# Nanobody swaps against a phage tail assembly chaperone

The target is phage tail assembly chaperone protein E (or 41 or 14), possibly one domain of it.

Target sequence: MLSRESILAADDLPREEVSIPEWNGTVFVQTMTGTERDRLEAAYNKEPGKDFRARMAVATVCDETGKRLFSEKDILPLGTKSAAALDRILEVAMRLSAFTKKDVDALEGNSNASPSEDSASSSH

Starting nanobody, numbered sequentially: QVQLQESGGGLVQPGGSLRLSCAASGFAFDISDMYWVRQAPGEGREWVSVIGFFEDRTYYADSVKGRFTIARDNVKNTLYLLMDSLKSDDTAVYYCAAAVLTISLGRFRLHWGQGTQVTVSS

In silico complex, binder last:
């Protein structure tokens, strides 16, 4: 049986080391807290796609201990950085967030139209 | 609001070519997988091609490989389908579709355009 104390004390935010060749180093990408995800969603709904790569980096990029490297003030500076570097972060962040394509996979059912390399019909 | 508007359809002779366009707005185009899907009279929807947003990976149904080319322009928020060597079997309404991220649900949801008619006939 879970308790208030055990839930709040749980280390429940996995993270993954990501190599960023454009910056000659590595960062960690961690799953978002509930608050971070709510903030990201609010910004996305207000202006879809605006600064999304930078906002995702602010929400997920951390050091080895899980401490965030960036805050909201860093969105504009991050937006000036390599899109390829930010995309490496974004790809990992989206995978760790378990964003799924299951509703999209409903298009499969045409025997001559099956996408071979993405036939997994799951994660991005 | 998500908007997808197809254009470029029409009547063409077998062996001919057409270029379809899909103007997109109201969503994060450059992080959405984009699709062309067609529906012939009396048939279900058949996916034709997809272009992913990471590295612009492309995939084609076997029935169109080598004849159709999908492309995207993330600056103009426009999806294209270049259709060459058209056959009568390609006659259909062609729909643009987008897998749009819904962050609160943690999933991509499919949104559809209105379609553009392509008719291949002699």
């Amino acid at each position: 049986m879970l308790s208030r104390e055990s839930i709040l004390a749980a280390d429940d935010l996995p993270r993954e080391e990501v190599s960023i060749p454009e910056w000659n180093g590595t960062v960690f990408v961690q799953t978002m807290t509930g608050t971070e995800r709510d903030r990201l969603e609010a910004a996305y709904n207000k202006e879809p796609g605006k600064d999304f790569r930078a906002r995702m980096a602010v929400a997920t990029v951390c050091d080895e201990t899980g401490k965030r490297l960036f805050s909201e003030k860093d969105i504009l500076p991050l937006g000036t950085k390599s899109a390829a570097a930010l995309d490496r972060i974004l790809e990992v962040a989206m995978r760790l967030s378990a964003f799924t394509k299951k509703d999209v996979d409903a298009l499969e059912g045409n025997s001559n139209a099956s996408p071979s390399e993405d036939s997994a019909s799951s994660s991005h | 609001q998500v908007q997808l508007q197809e254009s470029g359809g029409g009547l063409v002779q077998p062996g001919g070519s057409l270029r379809l366009s899909c103007a997109a707005s109201g969503f994060a185009f450059d992080i959405s997988d984009m699709y062309w899907v067609r529906q012939a009279p009396g048939e279900g929807r058949e996916w034709v091609s997809v272009i992913g947003f990471f590295e612009d990976r492309t995939y084609y149904a076997d029935s169109v490989k080598g004849r159709f080319t999908i492309a995207r322009d993330n600056v103009k928020n426009t999806l294209y389908l270049l259709m060459d060597s058209l056959k009568s079997d390609d006659t259909a309404v062609y729909y643009c579709a987008a897998a749009v991220l819904t962050i609160s649900l943690g999933r991509f949801r499919l949104h559809w355009g209105q379609g553009t008619q392509v008719t291949v006939s002699s």

Every structure and binding verdict below comes from computation, and none from experiment.

## Round 1: A28I

Q: What happens when the binder's small CDR1 residue Ala28 becomes isoleucine?

A: A28I is disfavored by the calculation, so the starting design remains the parent, the best design so far. Alanine rests against target Tyr44 and Pro48, whereas the isoleucine variant cannot be placed reliably. A branched side chain may need more room than this spot offers.

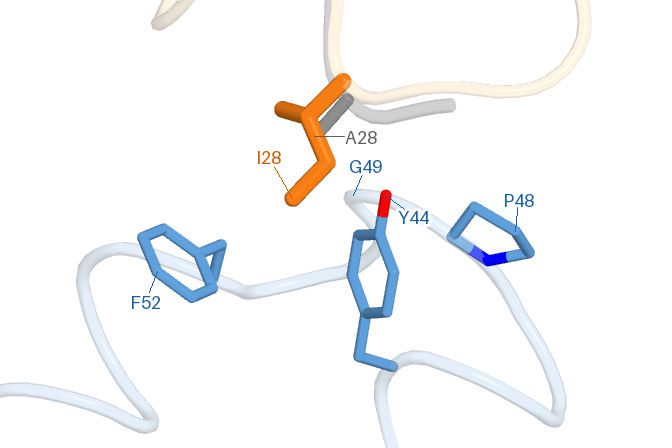
A28I near target Tyr44 and Pro48, with the old side chain gray, the new one orange and target residues blue. The close-ups each come from a single predicted structure, whose polar contacts are dashed; the text goes by what most predictions agree on, which may be fewer bonds.

## Round 2: F54L

Q: How does leucine compare with the aromatic Phe54 in the binder's CDR2?

A: The calculation rates F54L about level with the parent, which stays. Phenylalanine lies against the target's helical Asp87, Leu90 and Glu91. In an adjusted pose, leucine keeps Asp87 and Glu91 but loses Leu90, suggesting that a ring is not essential.

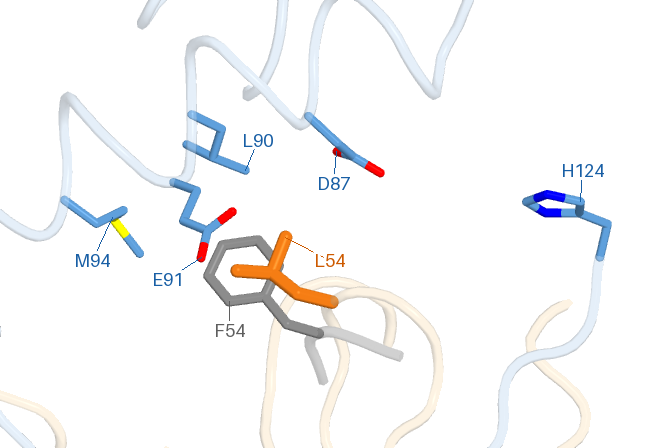
F54L beside target Asp87, Leu90 and Glu91.

## Round 3: F53Y

Q: What does adding a hydroxyl to the binder's CDR2 Phe53 do?

A: F53Y is roughly neutral and is not kept. Phenylalanine contacts target Met94, while tyrosine only grazes target Arg53, Leu90 and Glu91. As the binder moves, its Leu101 picks up Met94, which may offset losses that include the salt bridge from binder Arg107 to target Asp103.

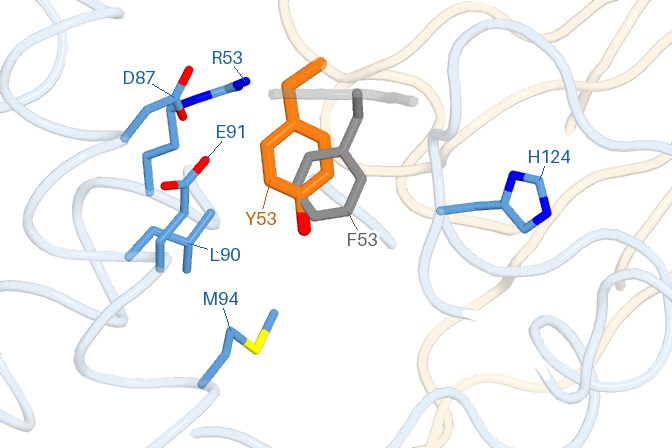
F53Y with target Arg53, Leu90, Glu91 and Met94.

## Round 4: Y35I

Q: How does the binder fare with isoleucine replacing CDR1 Tyr35?

A: The calculation has no clear preference for Y35I, and the parent stands. Tyrosine skims target Val104, while isoleucine, in a changed pose, settles against target Leu107. One modest nonpolar contact seems to substitute for another.

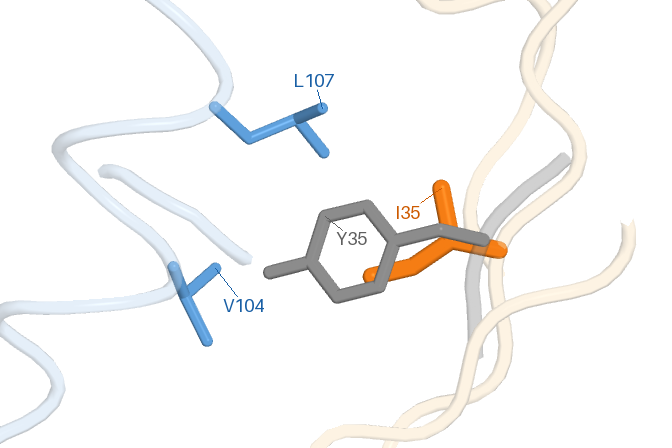
Y35I near target Val104 and Leu107.

## Round 5: G106K

Q: What follows from putting lysine at the binder's CDR3 Gly106?

A: G106K is favored by the calculation and becomes the parent. Glycine offers only a backbone hydrogen bond with target Thr100. Lysine preserves it, lies along target Arg37 and Phe99, and hydrogen-bonds to the backbone of target Ser97 as the binder resettles. These additions plausibly outweigh bringing its positive charge near that of Arg37.

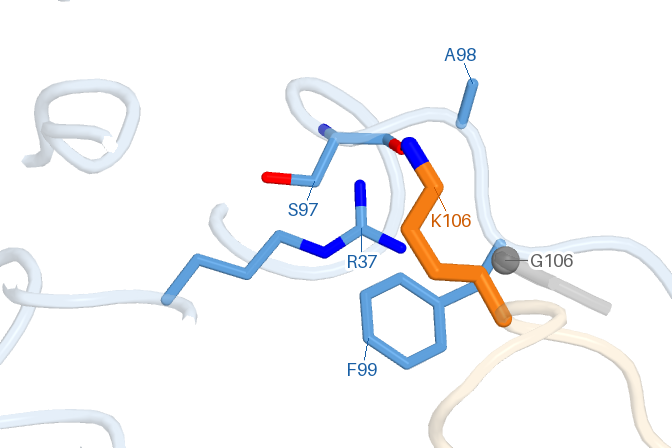
G106K among target Arg37, Ser97, Ala98 and Phe99.

## Round 6: I31V

Q: What is the effect of shortening the binder's CDR1 Ile31 to valine?

A: The calculation disfavors I31V, so isoleucine stays. Both side chains meet target Phe52, so the contacts alone do not explain the drop. With one carbon fewer, valine may cover the ring less fully.

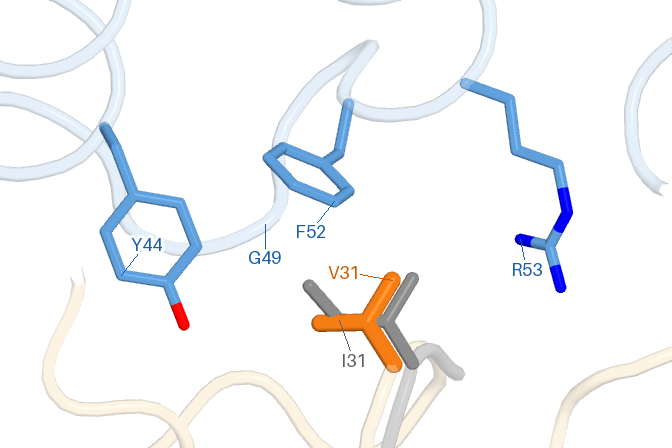
I31V with target Tyr44, Gly49, Phe52 and Arg53.

## Round 7: D30K

Q: What if the binder's CDR1 Asp30 becomes lysine?

A: D30K is strongly disfavored and is set aside. Aspartate forms a salt bridge and a backbone hydrogen bond with target Arg53, which lysine merely brushes. Replacing an attractive charge pair with two positive groups probably contributes, although CDR3 contacts also rearrange, with binder Ile103 leaving target Glu41 and Tyr44.

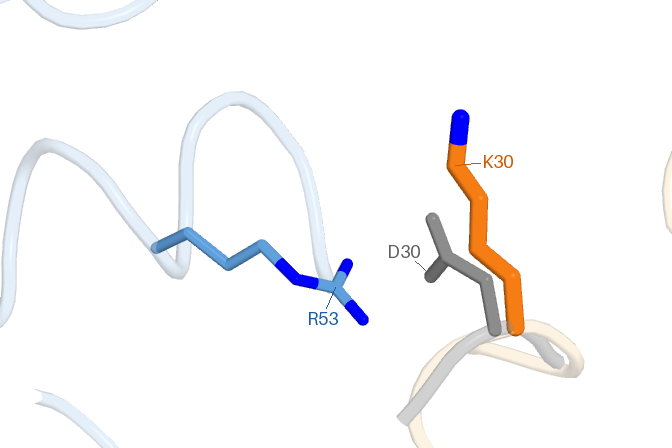
D30K next to target Arg53.

## Round 8: F54L

Q: How does leucine at the binder's CDR2 position 54 fare in a parent carrying G106K?

A: Here the calculation favors F54L, and it joins the parent. Leucine reaches target Asp87, Leu90 and Glu91, just as phenylalanine does, while binder Glu55 comes near the similarly charged target Glu22. These contacts do not account for the gain. Still, leucine now keeps the Leu90 contact it loses in round 2, a reminder that a swap can behave differently in another background.

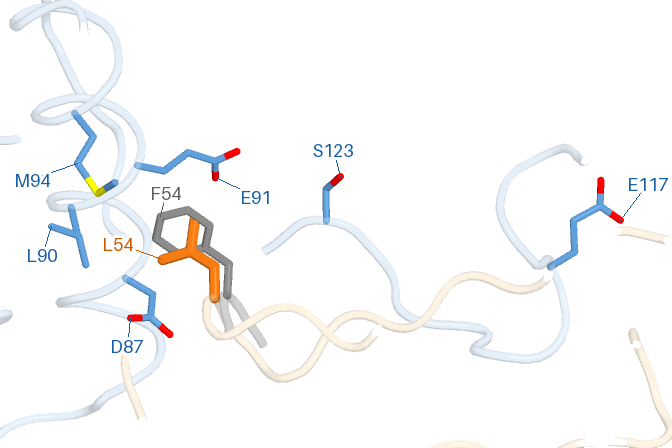
F54L alongside target Asp87, Leu90, Glu91 and Met94.

## Round 9: R107H

Q: What does histidine do in place of the binder's CDR3 Arg107?

A: R107H is disfavored, leaving the parent unchanged. Arginine makes a salt bridge with target Asp103, whereas histidine has only a glancing contact with target Thr100, and the binder repositions. Being shorter and mostly uncharged at neutral pH, histidine is probably a poorer partner for the carboxylate.

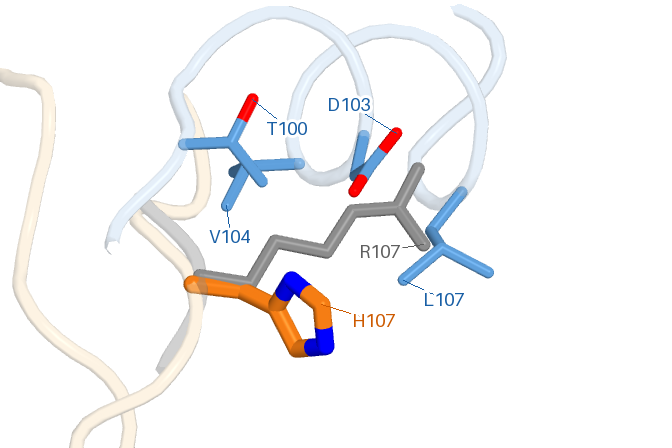
R107H near target Thr100 and Asp103, with the old binder overlaid on the new pose.

## Round 10: D30W

Q: How does tryptophan compare with the binder's CDR1 Asp30?

A: The calculation disfavors D30W, and aspartate remains. In this parent, aspartate only grazes target Arg53. Tryptophan leans on target Phe52 and Arg53 and hydrogen-bonds to the backbone of target Gly49. In the altered pose, however, binder Ile31 loses Phe52 and binder Phe53 loses its backbone hydrogen bond to Arg53. The large ring appears to gain contacts at other residues' expense.

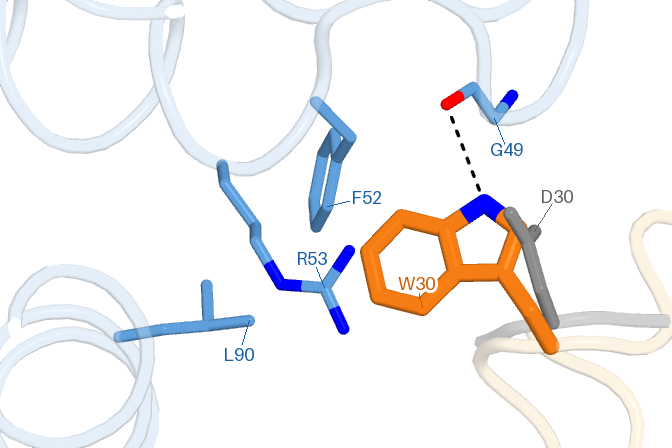
D30W with target Gly49, Phe52 and Arg53.

## Round 11: F108M

Q: What happens when methionine replaces the binder's CDR3 Phe108?

A: F108M is disfavored by a wide margin and is dropped. Phenylalanine nestles among target Met94, Phe99 and Lys101, and its backbone pairs with that of target Thr100. Methionine retains only a faint contact with Met94, and the binder moves. The rigid ring probably both fills this site and holds the backbones in register.

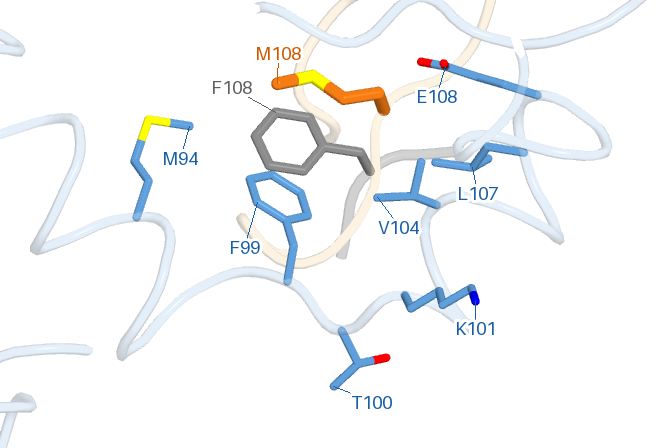
F108M among target Met94, Phe99, Thr100 and Lys101.

## Round 12: I103F

Q: What comes of changing the binder's CDR3 Ile103 to phenylalanine?

A: I103F comes out about even, so the parent stays. Isoleucine contacts target Glu41, Tyr44, Phe52 and Phe99, and phenylalanine adds target Arg37 and Leu40. Meanwhile binder Lys106 parts from Arg37, so the changes may cancel.

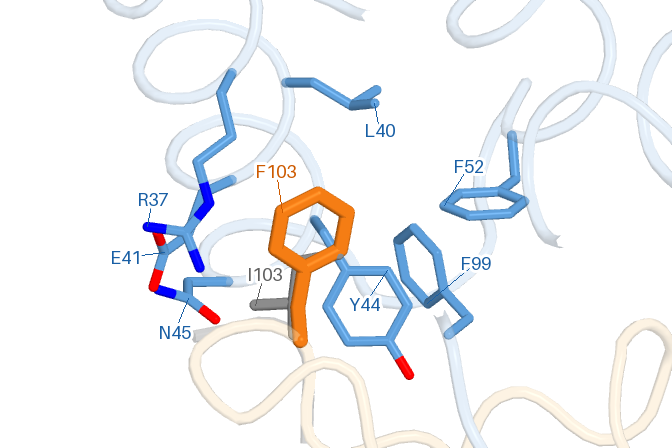
I103F with target Arg37, Leu40, Glu41, Tyr44, Phe52 and Phe99.

## Round 13: I103L

Q: And what if the binder's Ile103 becomes its isomer, leucine?

A: The calculation is largely indifferent to I103L, which is not carried forward. Leucine keeps isoleucine's partners and adds target Leu40. This site seems to accept several hydrophobic shapes without rewarding extra contact.

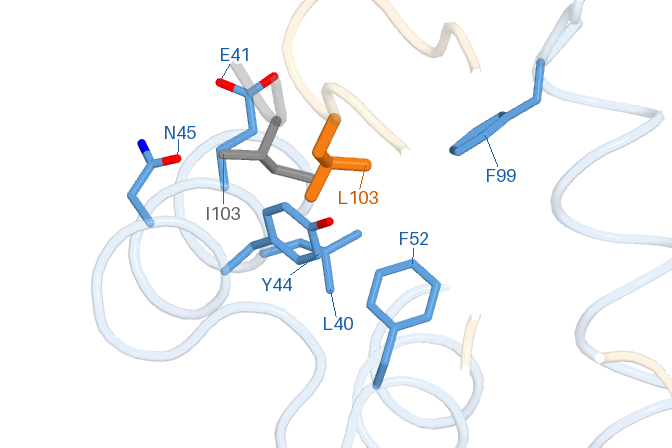
I103L beside target Leu40, Glu41, Tyr44, Phe52 and Phe99.

## Round 14: S104Y

Q: How does tyrosine fare at the binder's CDR3 Ser104?

A: S104Y is neither clearly favored nor disfavored, and serine stays. Both residues hydrogen-bond to target Arg37 through their backbone, which probably explains why the side chain matters little.

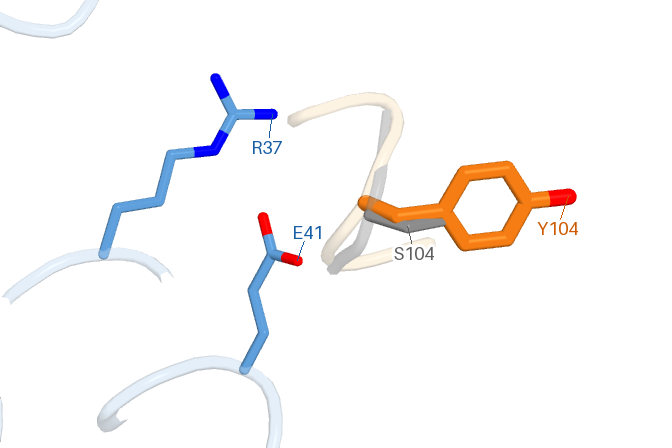
S104Y near target Arg37 and Glu41.

## Round 15: R109D

Q: What if the binder's CDR3 Arg109 becomes aspartate?

A: Favored by the calculation, R109D enters the parent. Arginine has no consistent partner, while aspartate sits against target Lys102. With the binder repositioned, its Phe108 gains a backbone hydrogen bond with Lys102, though its Tyr35 and Leu110 lose target Leu107. A negative charge plausibly suits the lysine and helps extend the backbone pairing along this target loop.

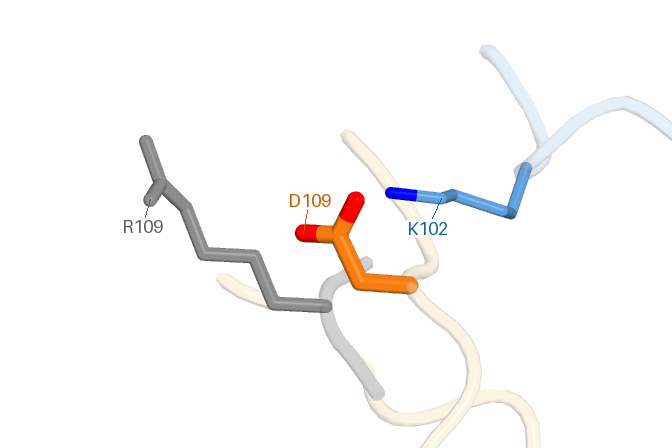
R109D next to target Lys102.

## Round 16: A28H

Q: What is the effect of histidine at the binder's CDR1 Ala28?

A: The calculation heavily disfavors A28H, so alanine is retained. Alanine touches target Pro48; histidine also hydrogen-bonds to that residue's backbone and reaches target Gly49. But the pose changes, and binder Ile31 and Ile103 both lose target Tyr44. Together with A28I, this suggests that bulk here disturbs how the binder sits.

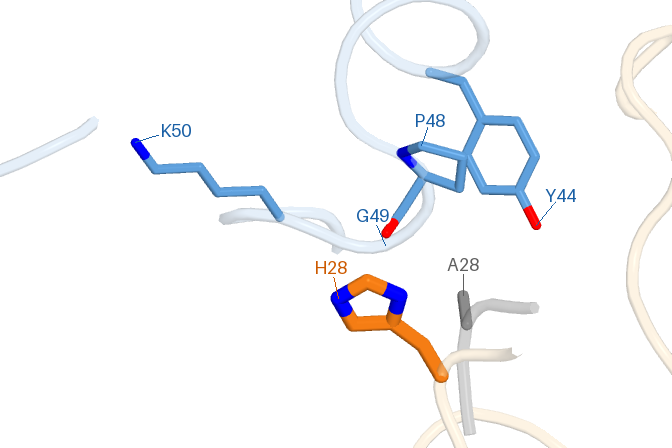
A28H with target Tyr44, Pro48, Gly49 and Lys50.

## Round 17: I31T

Q: How does threonine compare with the binder's CDR1 Ile31?

A: I31T is disfavored, and the parent holds. Isoleucine now spans target Tyr44, Gly49 and Phe52, while the smaller, more polar threonine reaches only Phe52. As with valine, the likely shortfall is less nonpolar surface against an aromatic patch.

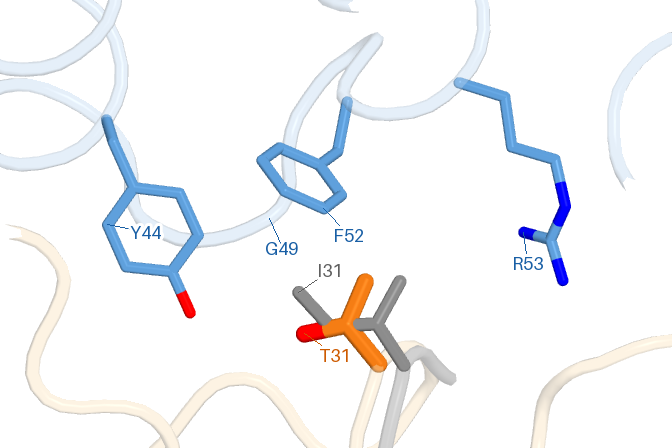
I31T beside target Tyr44, Gly49 and Phe52.

## Round 18: L101W

Q: What does tryptophan do in place of the binder's CDR3 Leu101?

A: L101W is strongly disfavored by the calculation and is not adopted. Leucine fits against target Tyr44, Phe52 and Phe99, with a backbone hydrogen bond to Tyr44. Tryptophan adds target Met56 and Met94 but forfeits that bond. Binder Ile31 also loses Tyr44, and binder Asp109 nears the negative target Asp103. The larger ring may overfill the site.

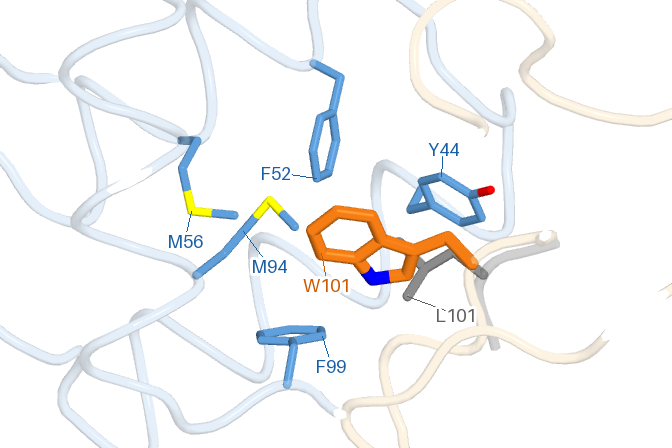
L101W among target Tyr44, Phe52, Met56, Met94 and Phe99.

## The resulting design

The best design of the series carries F54L, G106K and R109D. The calculation strongly favors it over the start and predicts its interface with confidence.

Final sequence: QVQLQESGGGLVQPGGSLRLSCAASGFAFDISDMYWVRQAPGEGREWVSVIGFLEDRTYYADSVKGRFTIARDNVKNTLYLLMDSLKSDDTAVYYCAAAVLTISLKRFDLHWGQGTQVTVSS

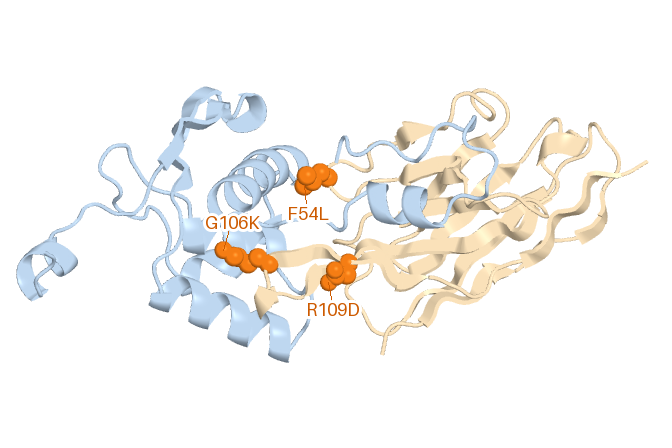
The final complex, with the target pale blue, the binder pale orange and the side chains changed by F54L, G106K and R109D as orange spheres.

## What this target wants from a binder

The predictions favor well-fitted hydrophobic side chains over the target's aromatic Tyr44, Phe52 and Phe99. On the binder, that means isoleucine at 31 and leucine at 101, while 103 accepts isoleucine, leucine or phenylalanine. Binder position 28 does best as a small alanine.

Along the target loop from Phe99 to Lys102, they favor backbone pairing with CDR3, supported by binder Lys106, the aromatic Phe108 and the acidic Asp109. Against the target helix bearing Asp87, Leu90 and Glu91, leucine at binder position 54 matches or surpasses phenylalanine, depending on the background. Complementary charges are also preferred at binder Asp30 and Arg107, although their respective salt bridges to target Arg53 and Asp103 appear in only some models.

For predicted binding, avoid enlarging binder positions 28 and 101, shrinking 31, placing a positive or bulky residue at 30, or removing the ring at 108. Be wary of any swap that adds local contacts while displacing existing ones on target Tyr44 and Phe52.